# Reshaping a minibinder against an NlpC/P60 protein

The surface covered by the binder, on an NlpC/P60 domain-containing protein from Pseudomonadota, consisted mostly of loops and mixed histidines, tyrosines and leucines with several basic side chains. All structures and binding changes described here were predicted computationally, not measured.

Target sequence: MSEETERALIVSEARRWIGTPYHQCADVLGAGVDCGMLLVRVFVDTGLCVPFDPRPYASDWHLHRSEERYLGFVFDRCREVDVPGPGDIVVFKYGRCYAHGGIITKTDPLTFVHAYSLARAVIEERLGQNAQLDQAKRSRRFFSYWASEDKETS

Starting binder, 85 residues: GLMEKVEKILDEIDELYEKVSKSGKVDLDEKIELEMLNVEAYDLIEELEDEGISPEESAKLKEKLDKKLDKLAEAQEKAEEKLNQ

Co-folded model of the target and the binder:
């Protein structure tokens, strides 16, 4: 399957989650999901990633103390890129560390889907239109599954 | 000033701690409130760094913030354990 087709599958799957309520540690379409589990569900359920589950994670998730606890699977399975494409992952420095993220759905304008606690749901929005995430000083990074050195297919 | 805003957030965390400790209640709204206080405080401290506070001063603010957040998180965890009994 081509990378272009895989990216389209990720985008299509991510958009199915829009409107799912925000729930800590949940991963049920239409019923509840959090930031980390949204990413896991989308990549696993499309068949791109072998099934895995990073849960349970600590009840203090809202303190954003360690990116390894919440988004470590992104760093393990993807490589950082400078210019994102559809299906790539955006992560934000959010508190102490890179602890919030979403899936890029289009690039002009940059748009992403994320499970966002303040919205209490999965939403799609443009990068640059979120008062909390798009403050001038907030660092953000992009990661791509297709750039991964650890990916066995070449 | 930015320092005054940081001190206000530290006070708000203390107030939330007192509320949680007395009520024994925690819900998603209170966790989101704590999340936002944490995020906003770190943002302001980073702005202070850009304005030239020393790394030592920044580290002390972050340590003070983290200590207060830990204390509140512990109180929330205790409250959650009681609700799940």

The binder's second helix ran from target R120 past H62 and Y94 to K137, while its third helix met target H62, L63, R65 and R96. Each variant was built on the best design so far, called the template, and every swap was in the binder.

## 1. E46Y

E46, on the second helix, formed a salt bridge with target K93. In the modelled complex, the E46Y variant bound more favorably than the starting design and became the template. The tyrosine hydrogen-bonded to the backbone of target G95, which may have been worth more than an exposed charge pair.

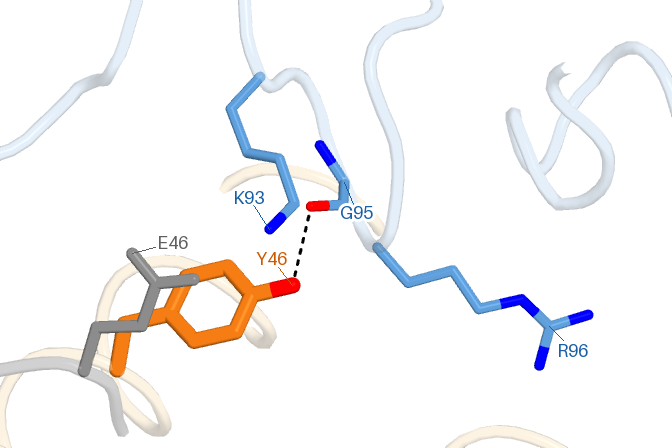
E46Y near target K93, G95 and R96, with the old side chain gray, the new one orange and target residues blue. These views use one predicted model apiece and draw its polar contacts as dashes; the text counts only contacts that most of the models share.

## 2. M36D

M36 rested against target Y94 and L118. The predicted outcome of M36D was a large loss of binding. The aspartate only grazed target S117 and L118, and binder Y46 lost its bond to target G95. A short, charged side chain probably suited this hydrophobic patch poorly.

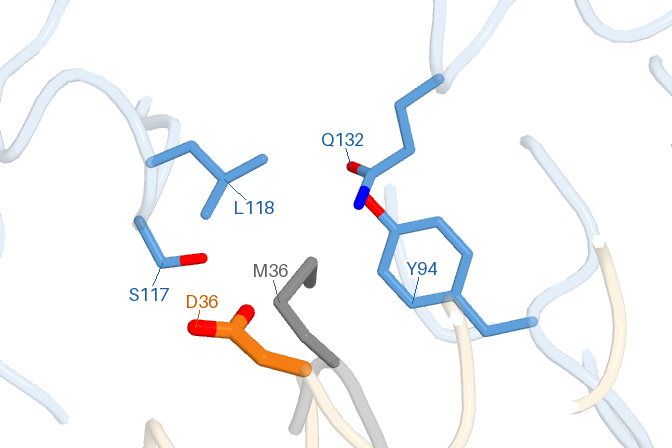
M36D beside target Y94, S117, L118 and Q132.

## 3. E35M, M36D and Q76Y

E35 hydrogen-bonded to target H64 and S117, M36 lay against target Y94 and L118, and Q76 brushed target H62. These swaps were expected to weaken binding sharply. The binder could not be placed reliably, leaving its new contacts unknown. M36D had already been damaging alone and may have been enough.

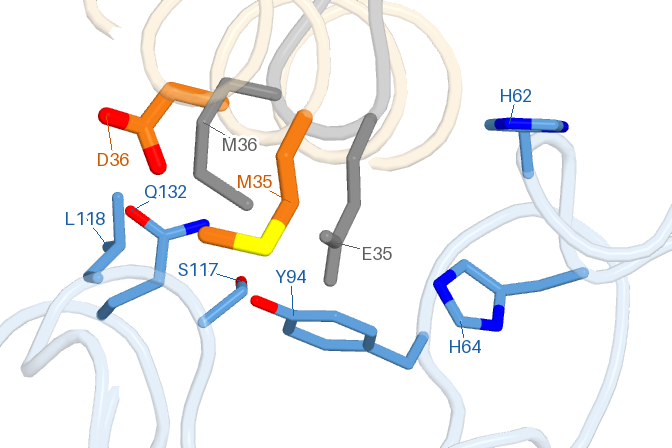
E35M and M36D overlaid on the template's pose, near target H64, Y94, S117 and L118.

## 4. L28M, D43N and A73G

L28 leaned on target R120, D43 paired with target R138, and A73, on the third helix, skimmed target L63. Following these swaps, the target was predicted to be bound far better, and all three joined Y46 in the template.

M28 now lay against target H23, while G73 made only faint contact. N43 hydrogen-bonded to target R138 and to both the backbone and side chain of target Q132, and also met target Q135. An amide can donate as well as accept hydrogen bonds, which plausibly suited this polar loop, though no swap was tested alone.

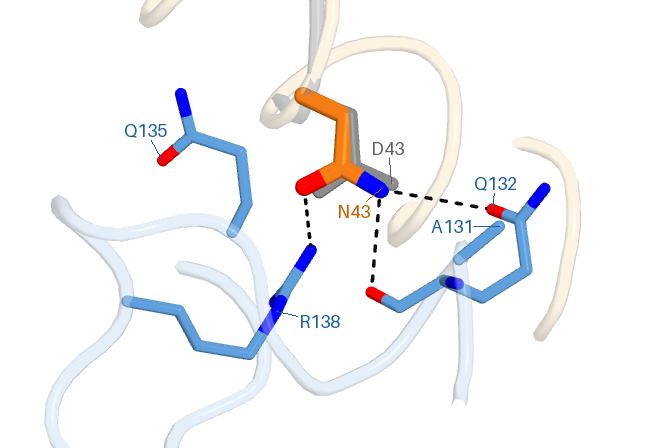
D43N among target A131, Q132, Q135 and R138, with the old binder overlaid on the new pose.

## 5. Y46F, E77P and E80R

In the new template, Y46 lay across target Q135, K137 and R138. E77 met target A58, D60 and H64, and E80 hydrogen-bonded to target S59. In the computed complex, this variant bound less favorably than the template. F46 kept the tyrosine's partners, but P77 and R80 held no lasting contact. Proline's strain on a helix or the missing bond to target S59 could have been responsible.

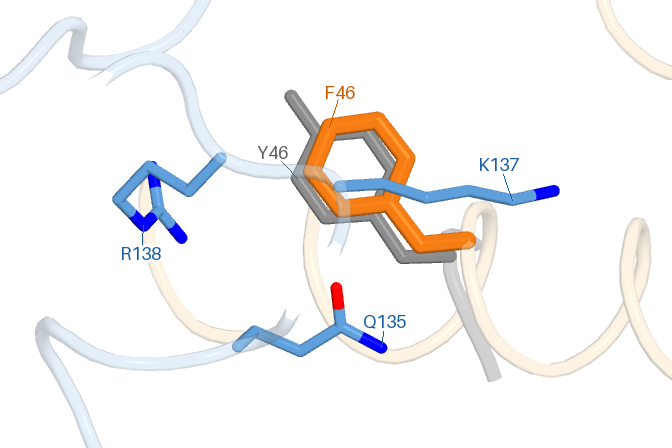
Y46F against target Q135, K137 and R138.

## 6. E49K

E49 lay against target K137 and formed a salt bridge with it. The computed result of E49K was a large loss of binding. No dependable arrangement of the complex emerged, but reversing the charge beside a lysine likely turned attraction into repulsion.

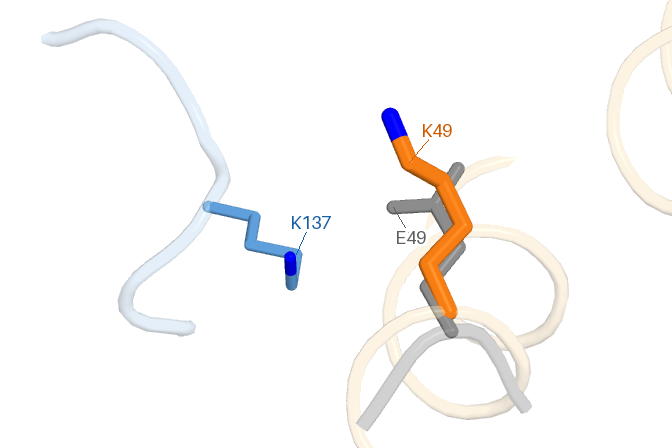
E49K overlaid on the template's pose beside target K137.

## 7. I32A, Q76L and E80K

I32 nestled among target Y22, S117 and R120, while Q76 and E80 both hydrogen-bonded to target S59. The swaps were expected to weaken binding greatly. The binder's position was uncertain. Reduced hydrophobic bulk at position 32 and altered partners for target S59 were both plausible causes.

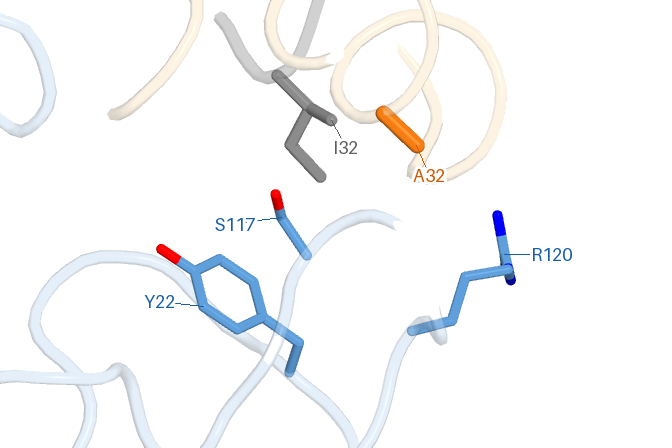
I32A with target Y22, S117 and R120.

## 8. D29Y, E49W and L69W

D29 and E49 formed salt bridges with target R120 and K137, respectively, and L69 touched target L63. After these swaps, the target was predicted to be bound far worse than by the template. No trustworthy placement was found. The aromatic side chains removed two acidic partners and may also have crowded the interface.

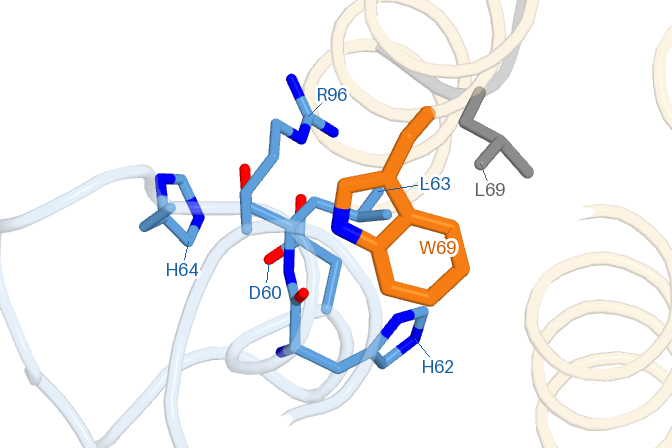
L69W overlaid on the template's pose, near target H62, L63, H64 and R96.

## 9. Y46D

Y46 covered target Q135, K137 and R138. In the modelled complex, the Y46D variant bound far less favorably than the template. The aspartate scarcely reached target Q135, and distant contacts with target Y22, H23 and Q24 were lost. Despite its positive charge, this patch seemed to prefer a broad ring against its long side chains to a small acid.

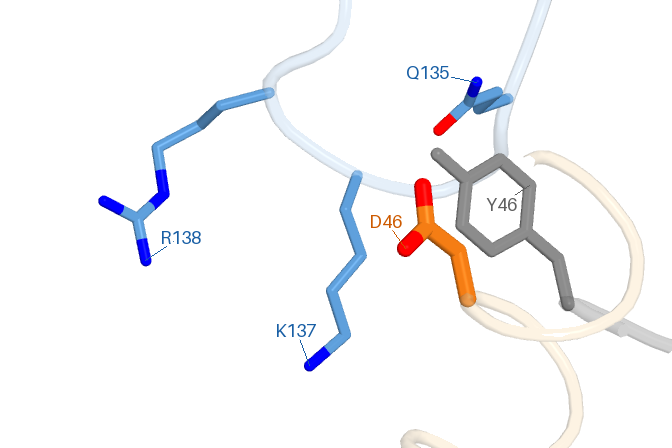
Y46D beside target Q135, K137 and R138.

## 10. I32M, E40D and E49D

I32 sat against target Y22, S117 and R120, E40 grazed target Q132, and E49 paired with target K137. The predicted outcome was a large loss of binding. The new contacts could not be established. Every charge was preserved, so side-chain shape or reach may have mattered, as may aspartate's weaker tendency to form helices.

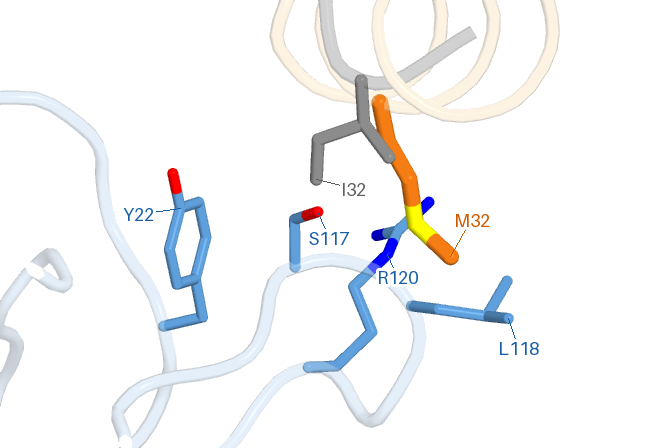
I32M overlaid on the template's pose, near target Y22, S117, L118 and R120.

## 11. L34K, N38G and E77Y

L34 and N38 both touched target H62, N38 with a hydrogen bond, and E77 met target A58, D60 and H64. These swaps were expected to weaken binding severely. The binder shifted: K34 only brushed target H62 and C97, G38 had no steady partner, and Y77 settled on target H62. Losing the original hold on that histidine probably contributed, and glycine may have loosened the helix.

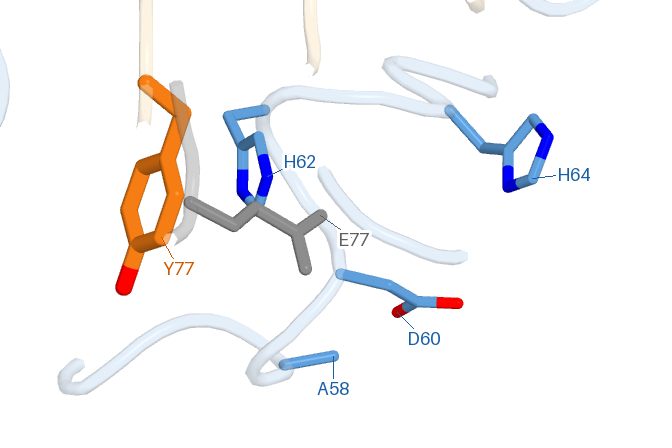
E77Y near target A58, D60, H62 and H64.

## 12. Y46R, D66W and E77Y

Y46 lay on target Q135, K137 and R138, D66 formed a salt bridge with target R96, and E77 hydrogen-bonded to target H64. Following these swaps, the target was predicted to be bound far worse. The geometry remained unresolved. An arginine facing basic residues and the removal of an acid beside target R96 were both possible costs.

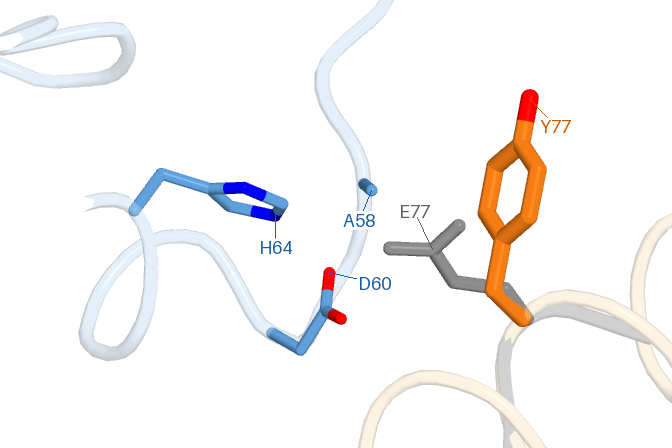
E77Y overlaid on the template's pose, near target A58, D60 and H64.

## 13. D29E, D66W and Q76L

D29 paired with target R120, D66 with target R96, and Q76 hydrogen-bonded to target S59. In the computed complex, this variant bound far less favorably than the template. The binder moved, leaving E29 without a steady partner, W66 against target H23 and L76 just reaching target L118. The original polar contacts may together have kept the helices in register.

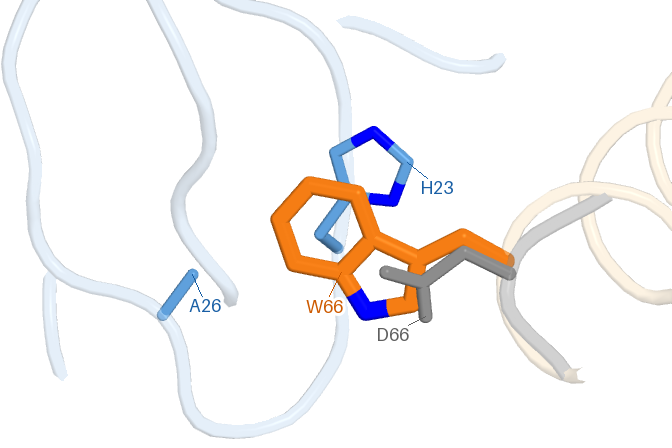
D66W near target H23 and A26, with the old binder overlaid on the new pose.

## 14. I32M

I32 fitted among target Y22, S117 and R120. The predicted result of I32M alone was a large loss of binding. Methionine still met target S117 and R120 but missed target Y22, and binder N38 lost its bond to target H62. Isoleucine's branched shape seemed to matter beyond hydrophobicity, and this swap could have sufficed to explain variant 10.

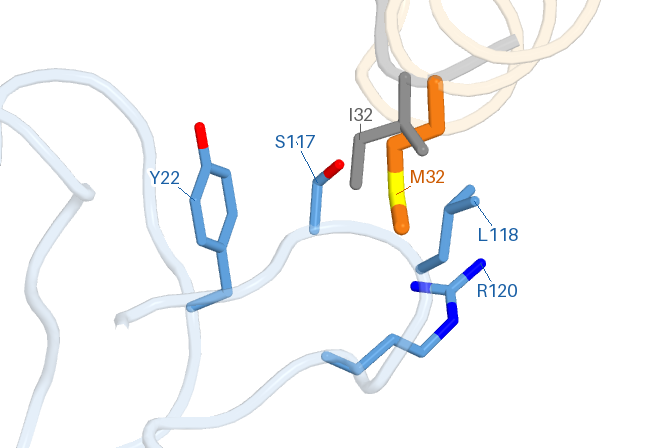
I32M among target Y22, S117, L118 and R120.

## 15. M28A

M28 rested on target H23. M28A was expected to weaken binding. Alanine made no sustained contact, and the hydrogen bonds from binder N38 and Q76 to target H62 and S59 also disappeared. A methyl group was probably too short to steady this end of the helix.

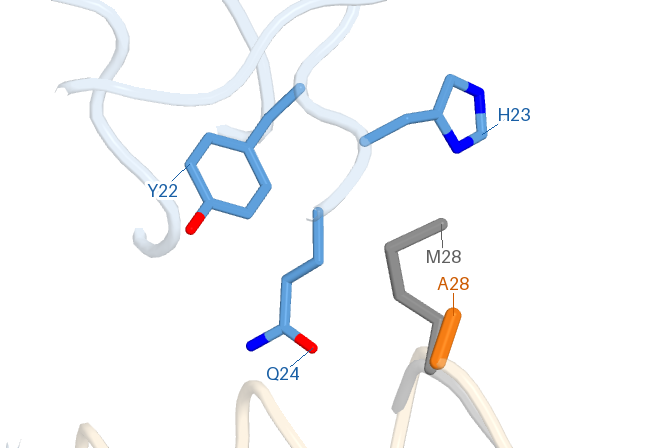
M28A beside target Y22, H23 and Q24.

## 16. E77S

E77 touched target A58 and hydrogen-bonded to target H64, but also lay against the like-charged target D60. Following E77S, the target was predicted to be bound about as well as by the template, which was retained. Serine only grazed target D60, so relief from repulsion may have offset the lost contacts.

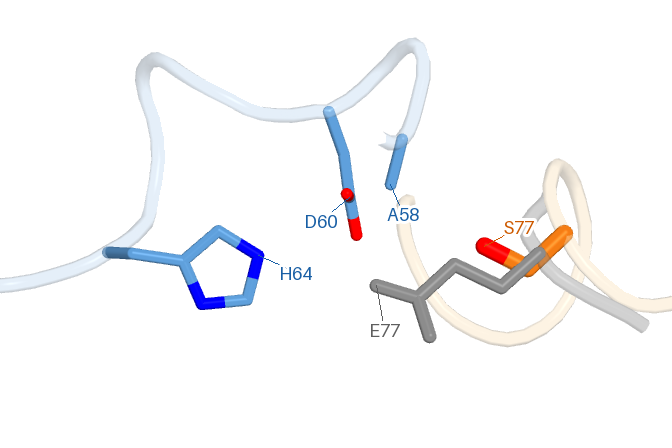
E77S near target A58, D60 and H64.

## The resulting design

The best design was variant 4, carrying L28M, D43N, E46Y and A73G. It was predicted to bind far better than the start, with a confidently modelled interface.

Final sequence: GLMEKVEKILDEIDELYEKVSKSGKVDMDEKIELEMLNVEAYNLIYELEDEGISPEESAKLKEKLDKKLDKLGEAQEKAEEKLNQ

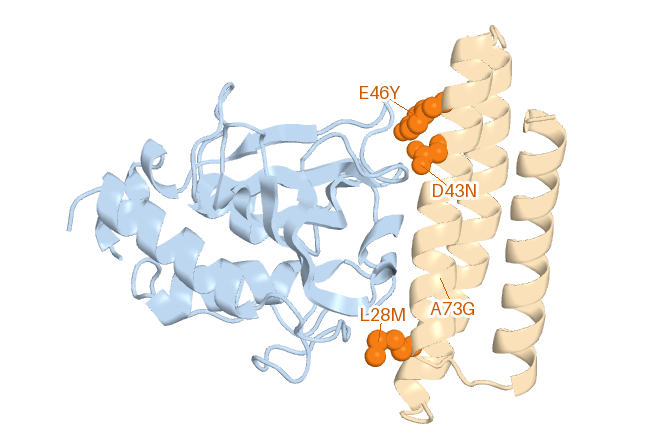
The whole final complex, with the target pale blue, the binder pale orange and side chains that differ from the start as orange spheres.

## What the target wanted from a binder

The second helix carried most of the interface. There the predictions favored a long hydrophobic side chain at 28 for target H23, branched I32 against target Y22, nonpolar M36 beside target L118, an aromatic ring at 46 across target Q135, K137 and R138, and acidic E49 facing target K137. Single swaps supported each of these.

Evidence was less direct for binder N43 at target Q132, binder L34, E35 and N38 around target H62, binder D29 and D66 opposite target R120 and R96, and binder Q76 and E80 at target S59, since these changed only in combinations. Position 77 tolerated serine.

The predictions favored avoiding aspartate at binder positions 36 and 46, lysine at 49, methionine at 32 and alanine at 28, along with combinations that traded salt-bridging acids for bulky aromatics.